The starting design was an 88-residue minibinder directed at a DUF2914 domain-containing protein from Streptosporangiales.

Target sequence: MLIGEGFPEVRGTSRDAELWALLFVKEAPLSRGQEVKIVWRMTGEGPLTIKATLPDGTTAKRTWGPEEHAGSTWERPGQEWGTGFVFPKRGCWKIELTRTQGKGHVWLAVA

Starting design: MSELIAEIERLIEEAEALLERIKARVRPGTKASERLRSLGFDAVGYGVMFEYLRRTGRAREEQLRAIEAELRRTVEGLRALEEVVARQ

The predicted pose of the binder on its target:
């Protein structure tokens, strides 16, 4: 994956895992109402569960995935998954990721 | 224009043709439809990155080789998906 000049990359806050997100957009912030692909790298073990919420309780629709990938040129550690999301409202969204071993989240701005 | 640039252009063209053929046959809401959407984002995204780097003169060989590798995986995924859809 192209680092530093390609898709924006975000390091997650996590316990018992390292977490990274790669946003398939030219620039942040994300656009509400538009489907976006987000690729995740997360160490730990087990299947990935993802939930996206605003502080007011609104949830984002995960339109597809998590789809596990065999690999890519993105050199962050852990297994890799792709997901599609549509964020219906502007704001700072919390995306929580949970594995059997490993938990984490990122905050993503949506305009 | 290097051989690498030409190969990237070929991979983009092949991915676009595959996307159109599979889109015409895939049913919405299926695993195949989800796979197609994921691969479509990859093809478009890496294509946009390639054109940006080439147009601005900022492309390093390492970046172009990474784009070529990701597009090749994308095309291979699309070829496999086309075969799956053809069997159903």
């Amino acid at each position: 994956m192209l680092i530093g000049e390609g898709f924006p990359e975000v390091r997650g806050t996590s316990r018992d895992a390292e977490l990274w997100a790669l946003l398939f957009v030219k620039e942040a912030p994300l656009s509400r109402g538009q489907e976006v692909k987000i690729v995740w790298r997360m160490t730990g073990e087990g299947p990935l569960t993802i939930k996206a919420t605003l502080p007011d309780g609104t949830t984002a629709k995960r339109t597809w995935g998590p789809e596990e990938h065999a690999g890519s040129t993105w050199e962050r550690p852990g297994q890799e998954w792709g997901t599609g999301f549509v964020f219906p409202k502007r704001g700072c969204w919390k995306i929580e990721l949970t594995r059997t071993q490993g938990k984490g989240h990122v905050w993503l701005a949506v305009a | 224009m290097s051989e690498l640039i030409a190969e990237i252009e070929r991979l983009i063209e092949e991915a676009e043709a595959l996307l159109e053929r599979i889109k015409a046959r895939v049913r919405p809401g299926t695993k195949a439809s989800e796979r197609l959407r994921s691969l479509g984002f990859d093809a478009v995204g890496y294509g946009v990155m390639f054109e940006y780097l080439r147009r601005t003169g900022r492309a390093r060989e390492e970046q172009l080789r990474a784009i070529e590798a990701e597009l090749r995986r994308t095309v291979e995924g699309l070829r496999a998906l086309e075969e799956v859809v053809a069997r159903q």

The structures and binding effects described here were all computed, not measured.

The binder met the target with its second and third helices. On helix 2, Glu34, Arg37 and Ser38 lay against target Trp64, and Phe41 covered target Glu35, Val36 and Lys37. Salt bridges joined binder Arg35 to target Glu67, binder Arg37 to target Glu35, and binder Asp42 to target Lys37. Further along, binder Tyr46 met target Phe24, and binder Met49 reached target Leu2, Gly6 and Phe7. Helix 3 hydrogen-bonded through Gln63 to target Glu5 and through Glu70 to target Thr73.

Each step made substitutions in the working design, the best binder found up to that point, and was judged against it.

## Step 1

F41E+I67L was predicted to bind worse. The variant could not be placed reliably on the target, so its new contacts were unknown. Binder Phe41 had covered target Glu35, Val36 and Lys37, whereas Ile67 had no steady partner. Replacing the ring with a carboxylate near Glu35 plausibly cost packing and added repulsion.

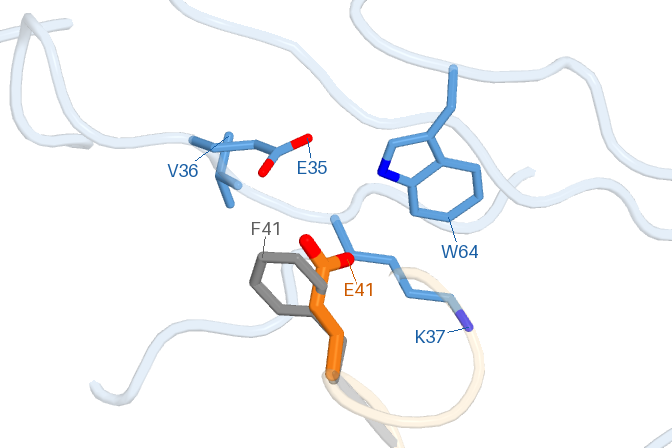
F41E overlaid on the earlier pose near target Glu35, Val36 and Lys37, with the old side chain gray, the new one orange and target residues blue. Each close-up shows one of several predicted models, with close polar atoms joined by dashes; some don't hold up in repeat predictions, and the text doesn't count them.

## Step 2

E70T+R73T ranked lower, and its placement was uncertain. Binder Glu70 had lain against target Ser72 and Thr73, hydrogen-bonding to the latter, backbone included; binder Arg73 only grazed that loop. Threonine may have been too short to keep the bonds, and it also suits helices poorly.

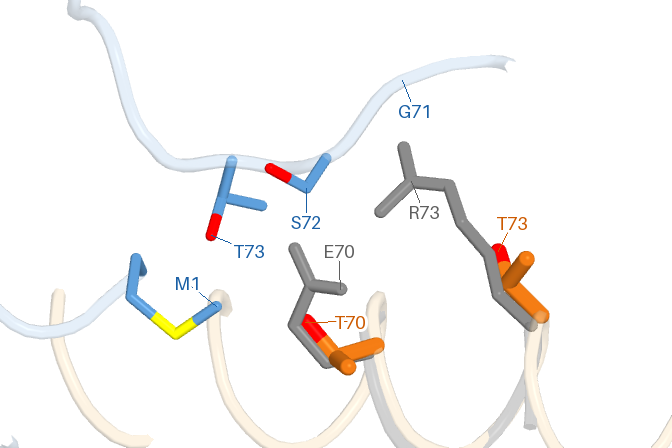
E70T+R73T overlaid on the earlier pose beside target Gly71, Ser72 and Thr73.

## Step 3

F41E+D42A was expected to reduce affinity. Both binder positions had engaged target Lys37, Phe41 by packing and Asp42 by a salt bridge. No dependable pose emerged, perhaps because the lysine lost its aromatic cover and its original charge partner together.

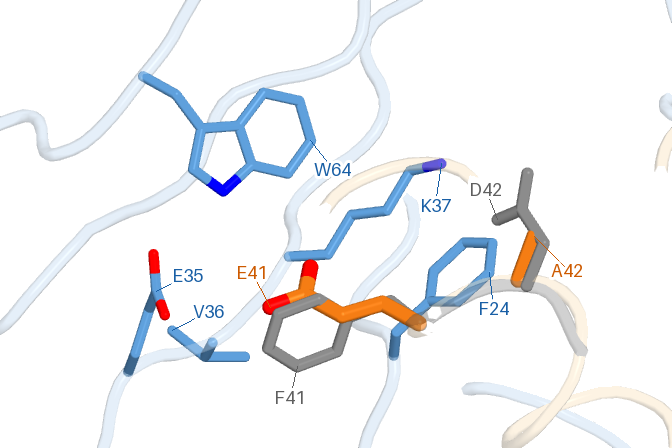
F41E+D42A overlaid on the earlier pose near target Glu35, Val36 and Lys37.

## Step 4

R27P+A32E was predicted to destabilize the complex. Neither binder residue, Arg27 in a loop or Ala32 in helix 2, had touched the target consistently, and the variant's position was unresolved. The contacts did not explain this result.

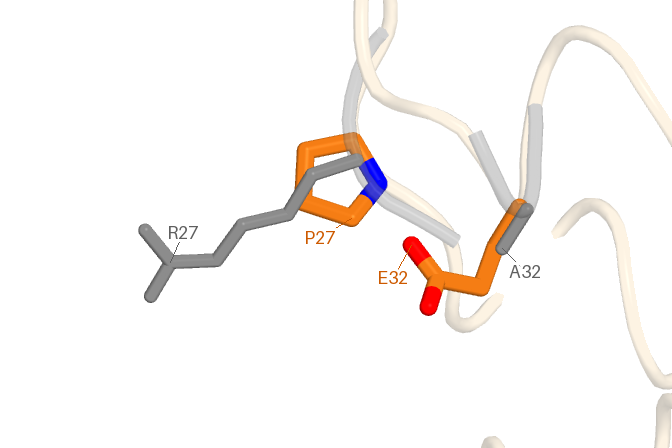
R27P+A32E overlaid on the earlier pose, with no target residue close enough to draw.

## Step 5

With R37M+R73K, the design was predicted to bind more weakly. Binder Arg37 had rested on target Trp64 and paired with target Glu35. Methionine keeps a long nonpolar chain but cannot form that salt bridge, a likelier cost than the mild change at peripheral Arg73. Without a trustworthy pose, this remained an inference.

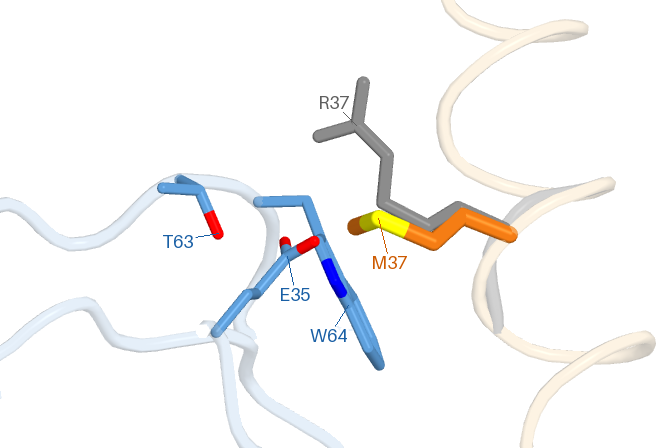
R37M overlaid on the earlier pose beside target Glu35, Thr63 and Trp64.

## Step 6

R35A+S38N ranked below the working design, with no clear binding mode. Binder Arg35 had paired with target Glu67, while binder Ser38 hydrogen-bonded to target Glu67 and Lys37 beside Trp64. Alanine removed the charge, and asparagine may have crowded a site that suited a small hydroxyl.

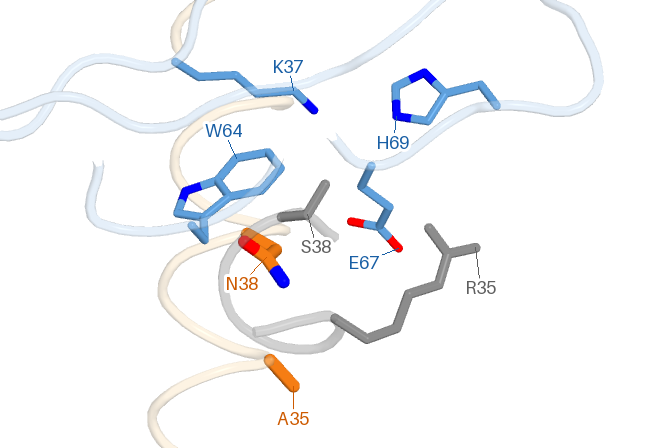
R35A+S38N near target Lys37, Trp64 and Glu67.

## Step 7

F41Y+R73K was predicted to bind worse, and its docking was unreliable. Tyrosine kept the binder's ring at position 41, but its hydroxyl may have fitted poorly against target Glu35, Val36 and Lys37. R73K had also been present in step 5, so it could not be dismissed despite its marginal location.

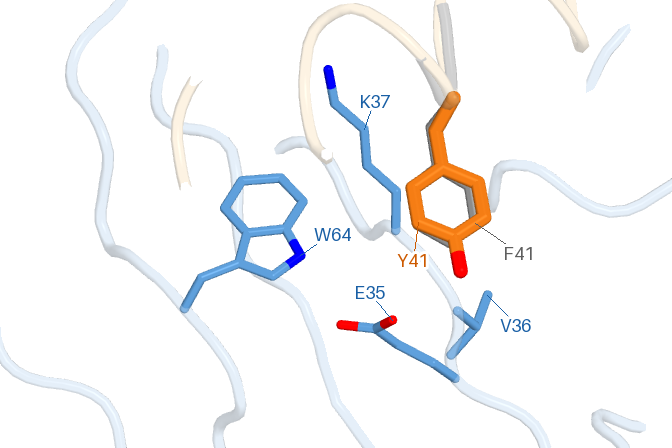
F41Y overlaid on the earlier pose near target Glu35, Val36 and Lys37.

## Step 8

G47A+Q63K was predicted to stabilize the complex greatly and became the working design. Binder Gln63 had touched target Leu2 and hydrogen-bonded to target Glu5; Lys63 instead lay along Glu5 and bonded to its backbone. A positive charge plausibly suited this acidic spot. Binder position 47 made no steady contact either way, but alanine favors helices more than glycine and may have stiffened helix 2. Their separate contributions were unknown.

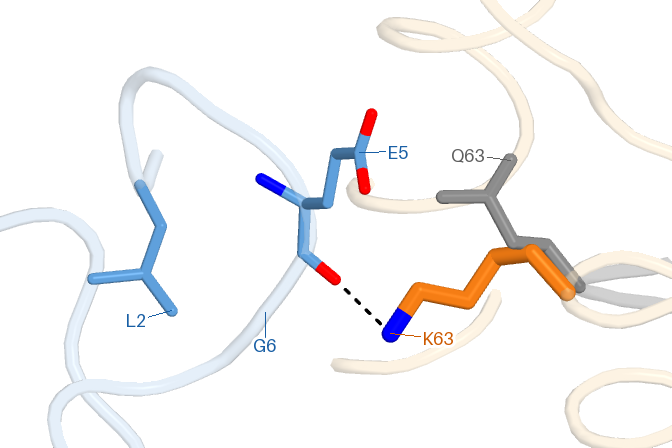
Q63K beside target Leu2, Glu5 and Gly6.

## Step 9

M49I+A80E ranked far below the new working design. Binder Met49 had been resting on target Gly6 and Phe7, and isoleucine kept its nonpolar character in a shorter, branched shape. Binder Ala80 was outside the interface. With the variant's pose undetermined, the contacts could not show which substitution was responsible.

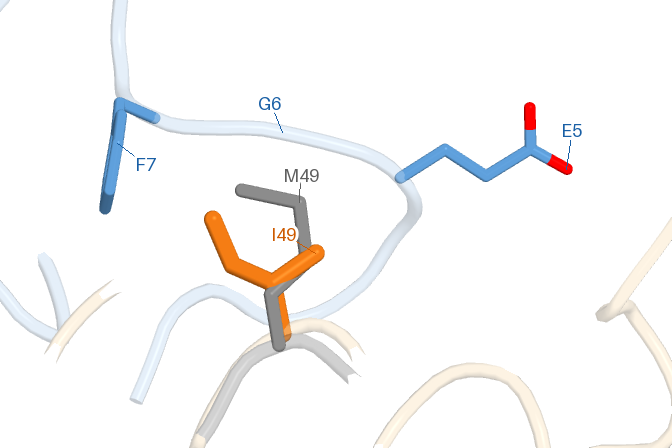
M49I overlaid on the earlier pose near target Glu5, Gly6 and Phe7.

## Step 10

R35V+D42L was expected to reduce affinity sharply. Nonpolar side chains replaced the binder's salt-bridge partners for target Glu67 and Lys37. Leaving those charges unpaired could explain why no convincing complex was modelled.

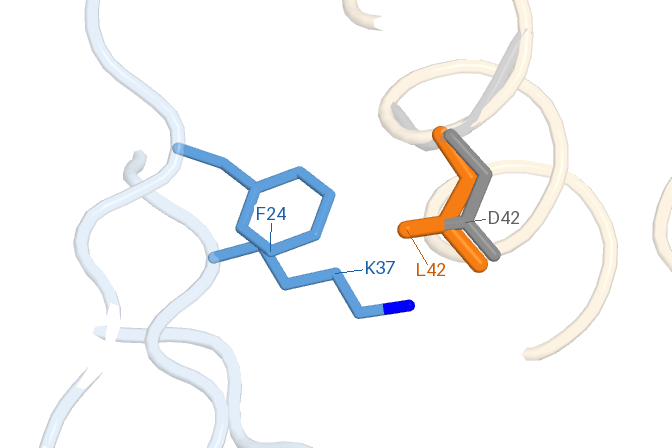
D42L overlaid on the earlier pose beside target Phe24 and Lys37.

## Step 11

E34Q+E70V was predicted to bind much more weakly, without a settled orientation. Glutamine roughly preserved the shape of binder Glu34, which had leaned on target Trp64. Valine, however, could not reproduce the side-chain hydrogen bonding of binder Glu70 to target Thr73, making it the likelier cause.

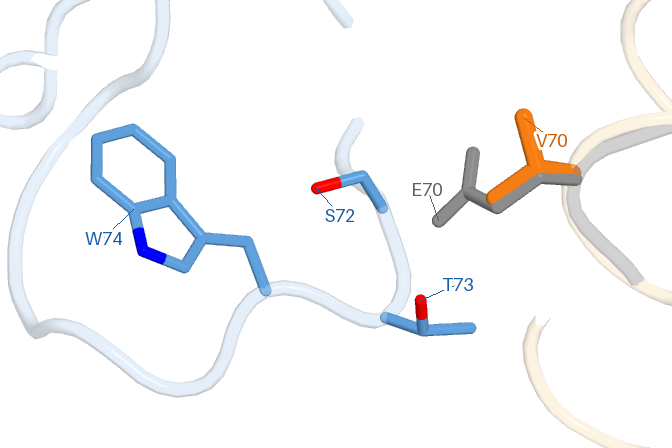
E70V overlaid on the earlier pose near target Ser72, Thr73 and Trp74.

## Step 12

S38N+V48Q ranked much lower and could not be positioned with confidence. Binder Val48 had no regular target contact, whereas binder Ser38 sat closely among target Lys37, Trp64 and Glu67. As in step 6, the larger asparagine may have disrupted the hydrogen bonds there.

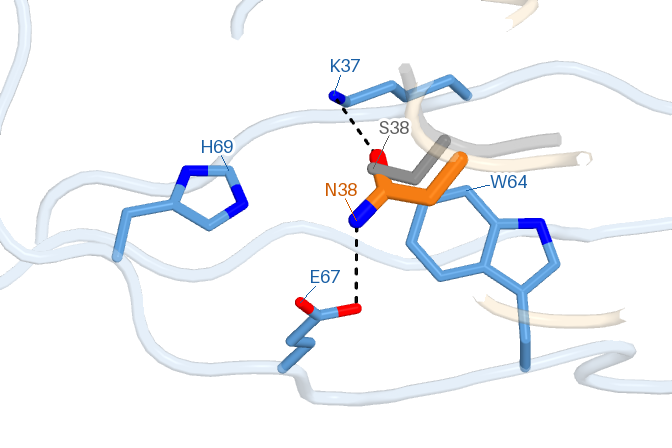
S38N among target Lys37, Trp64 and Glu67.

## Step 13

Y46L+Y52Q was predicted to destabilize the complex severely. In the working design, binder Tyr46 lay against target Phe7 and Phe24, and binder Tyr52 brushed target Met1 and Leu2. The variant gave no credible pose, possibly because leucine could not match a broad ring against those aromatic side chains.

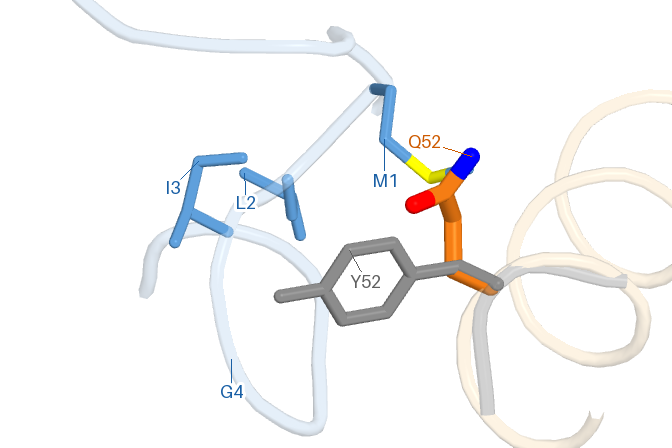
Y52Q overlaid on the earlier pose near target Met1, Leu2, Ile3 and Gly4.

## Step 14

M49I+E70Y was predicted to bind far worse, and its placement was doubtful. Isoleucine again reshaped the binder's contact point with target Gly6 and Phe7. Tyrosine put a bulky ring where binder Glu70 had bonded to target Thr73. Every replacement of that glutamate had accompanied a loss, suggesting that its reach and carboxylate both mattered.

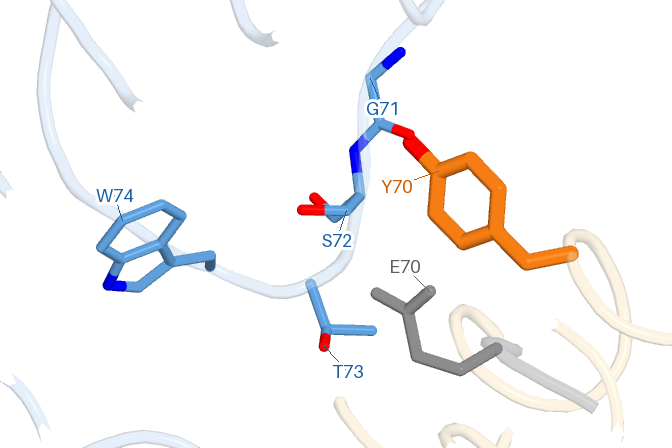
E70Y beside target Gly71, Ser72, Thr73 and Trp74.

## Step 15

For F41Q+D42E, a large drop in affinity was expected. Glutamine removed the binder's ring from target Glu35, Val36 and Lys37. Glutamate kept the charge of binder Asp42, but its extra length may have misaligned the salt bridge to Lys37. No reliable structure distinguished these possibilities.

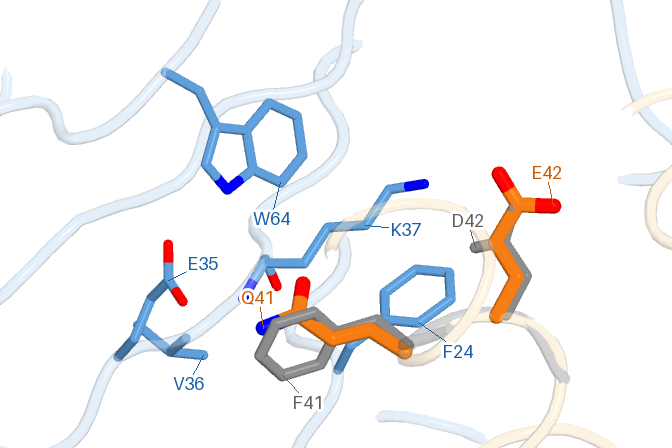
F41Q+D42E overlaid on the earlier pose near target Phe24, Glu35, Val36 and Lys37.

## Step 16

R35K+K63F ranked far lower, leaving the binding mode unclear. Phenylalanine could not supply the side-chain hydrogen bond from binder Lys63 to the backbone of target Glu5. At binder position 35, lysine stayed positive but may have paired with target Glu67 less well than the longer, forked arginine.

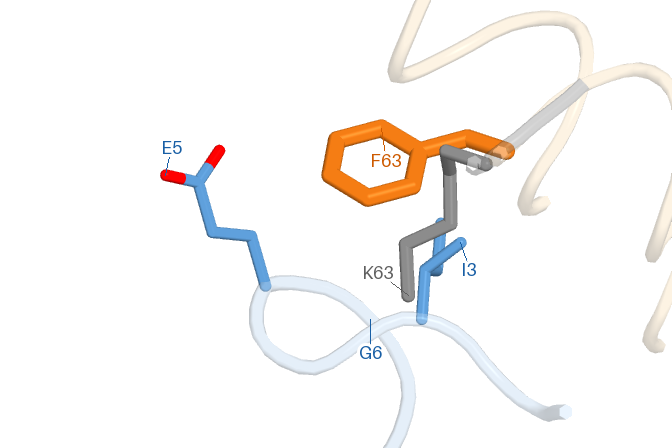
K63F near target Ile3, Glu5 and Gly6.

## Step 17

V48I+R58G was predicted to bind much worse. Neither binder Val48 nor Arg58 had engaged the target steadily, and the variant's pose was uncertain, so the contacts offered no explanation. Glycine might have loosened the loop between helices 2 and 3.

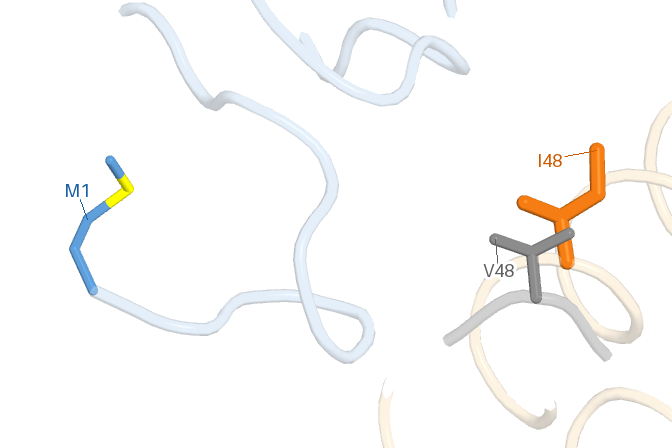
V48I near target Met1.

## Step 18

V48Q+M49I was predicted to bind far more tightly and became the working design. Binder Ile49 kept methionine's contacts with target Gly6 and Phe7 and added Glu5. Binder Gln48 just reached target Lys26, where valine had made no steady contact. Together they may have seated helix 2 more snugly on the target's N-terminal loop. Each had appeared in lower-ranked pairs (steps 9, 12 and 14), so either their partners caused those losses or these two worked only in combination.

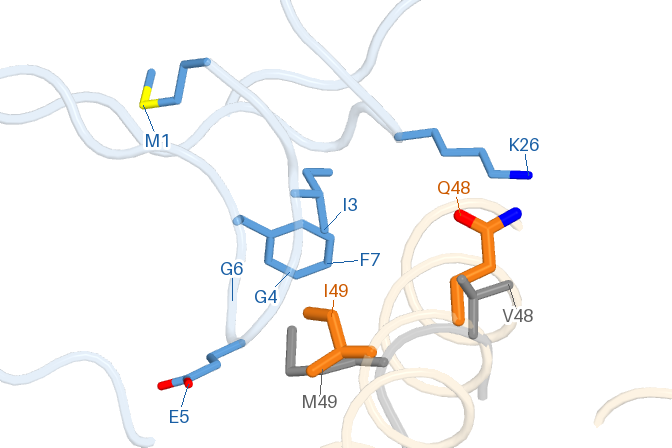
V48Q+M49I near target Glu5, Gly6, Phe7 and Lys26.

## The final design and what the target favors

The best design carried G47A+V48Q+M49I+Q63K. It ranked far above the start, and its interface was predicted with confidence.

Final design: MSELIAEIERLIEEAEALLERIKARVRPGTKASERLRSLGFDAVGYAQIFEYLRRTGRAREEKLRAIEAELRRTVEGLRALEEVVARQ

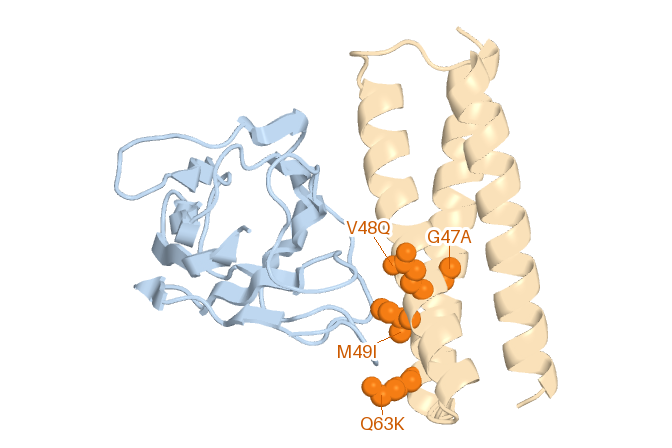
The final complex, with the target pale blue, the binder pale orange and side chains that differ from the start as orange spheres.

The predictions favored keeping the center of helix 2 intact. That meant phenylalanine at binder position 41 against target Phe24, Glu35, Val36 and Lys37, and a small hydroxyl at 38 bonding to target Lys37 and Glu67, with binder Glu34 nearby on target Trp64. Around these, binder Arg35, Arg37 and Asp42 complemented target Glu67, Glu35 and Lys37, respectively. On helix 3, binder Ala66 touched target Thr73 and Glu70 hydrogen-bonded to it.

Both gains involved the target's N-terminal loop. There the predictions favored lysine at binder position 63 for the backbone of target Glu5, and nonpolar or aromatic side chains (Tyr46, Ile49, Tyr52 and Leu53) along target Gly4 to Phe7, accompanied by binder Ala47 and Gln48.

They disfavored variants that put polar groups at binder position 41, enlarged Ser38, neutralized the salt bridges, removed the tyrosines at 46 and 52, or replaced Glu70. Because substitutions always came in pairs, these preferences were inferred from patterns across steps and were not established for any single residue.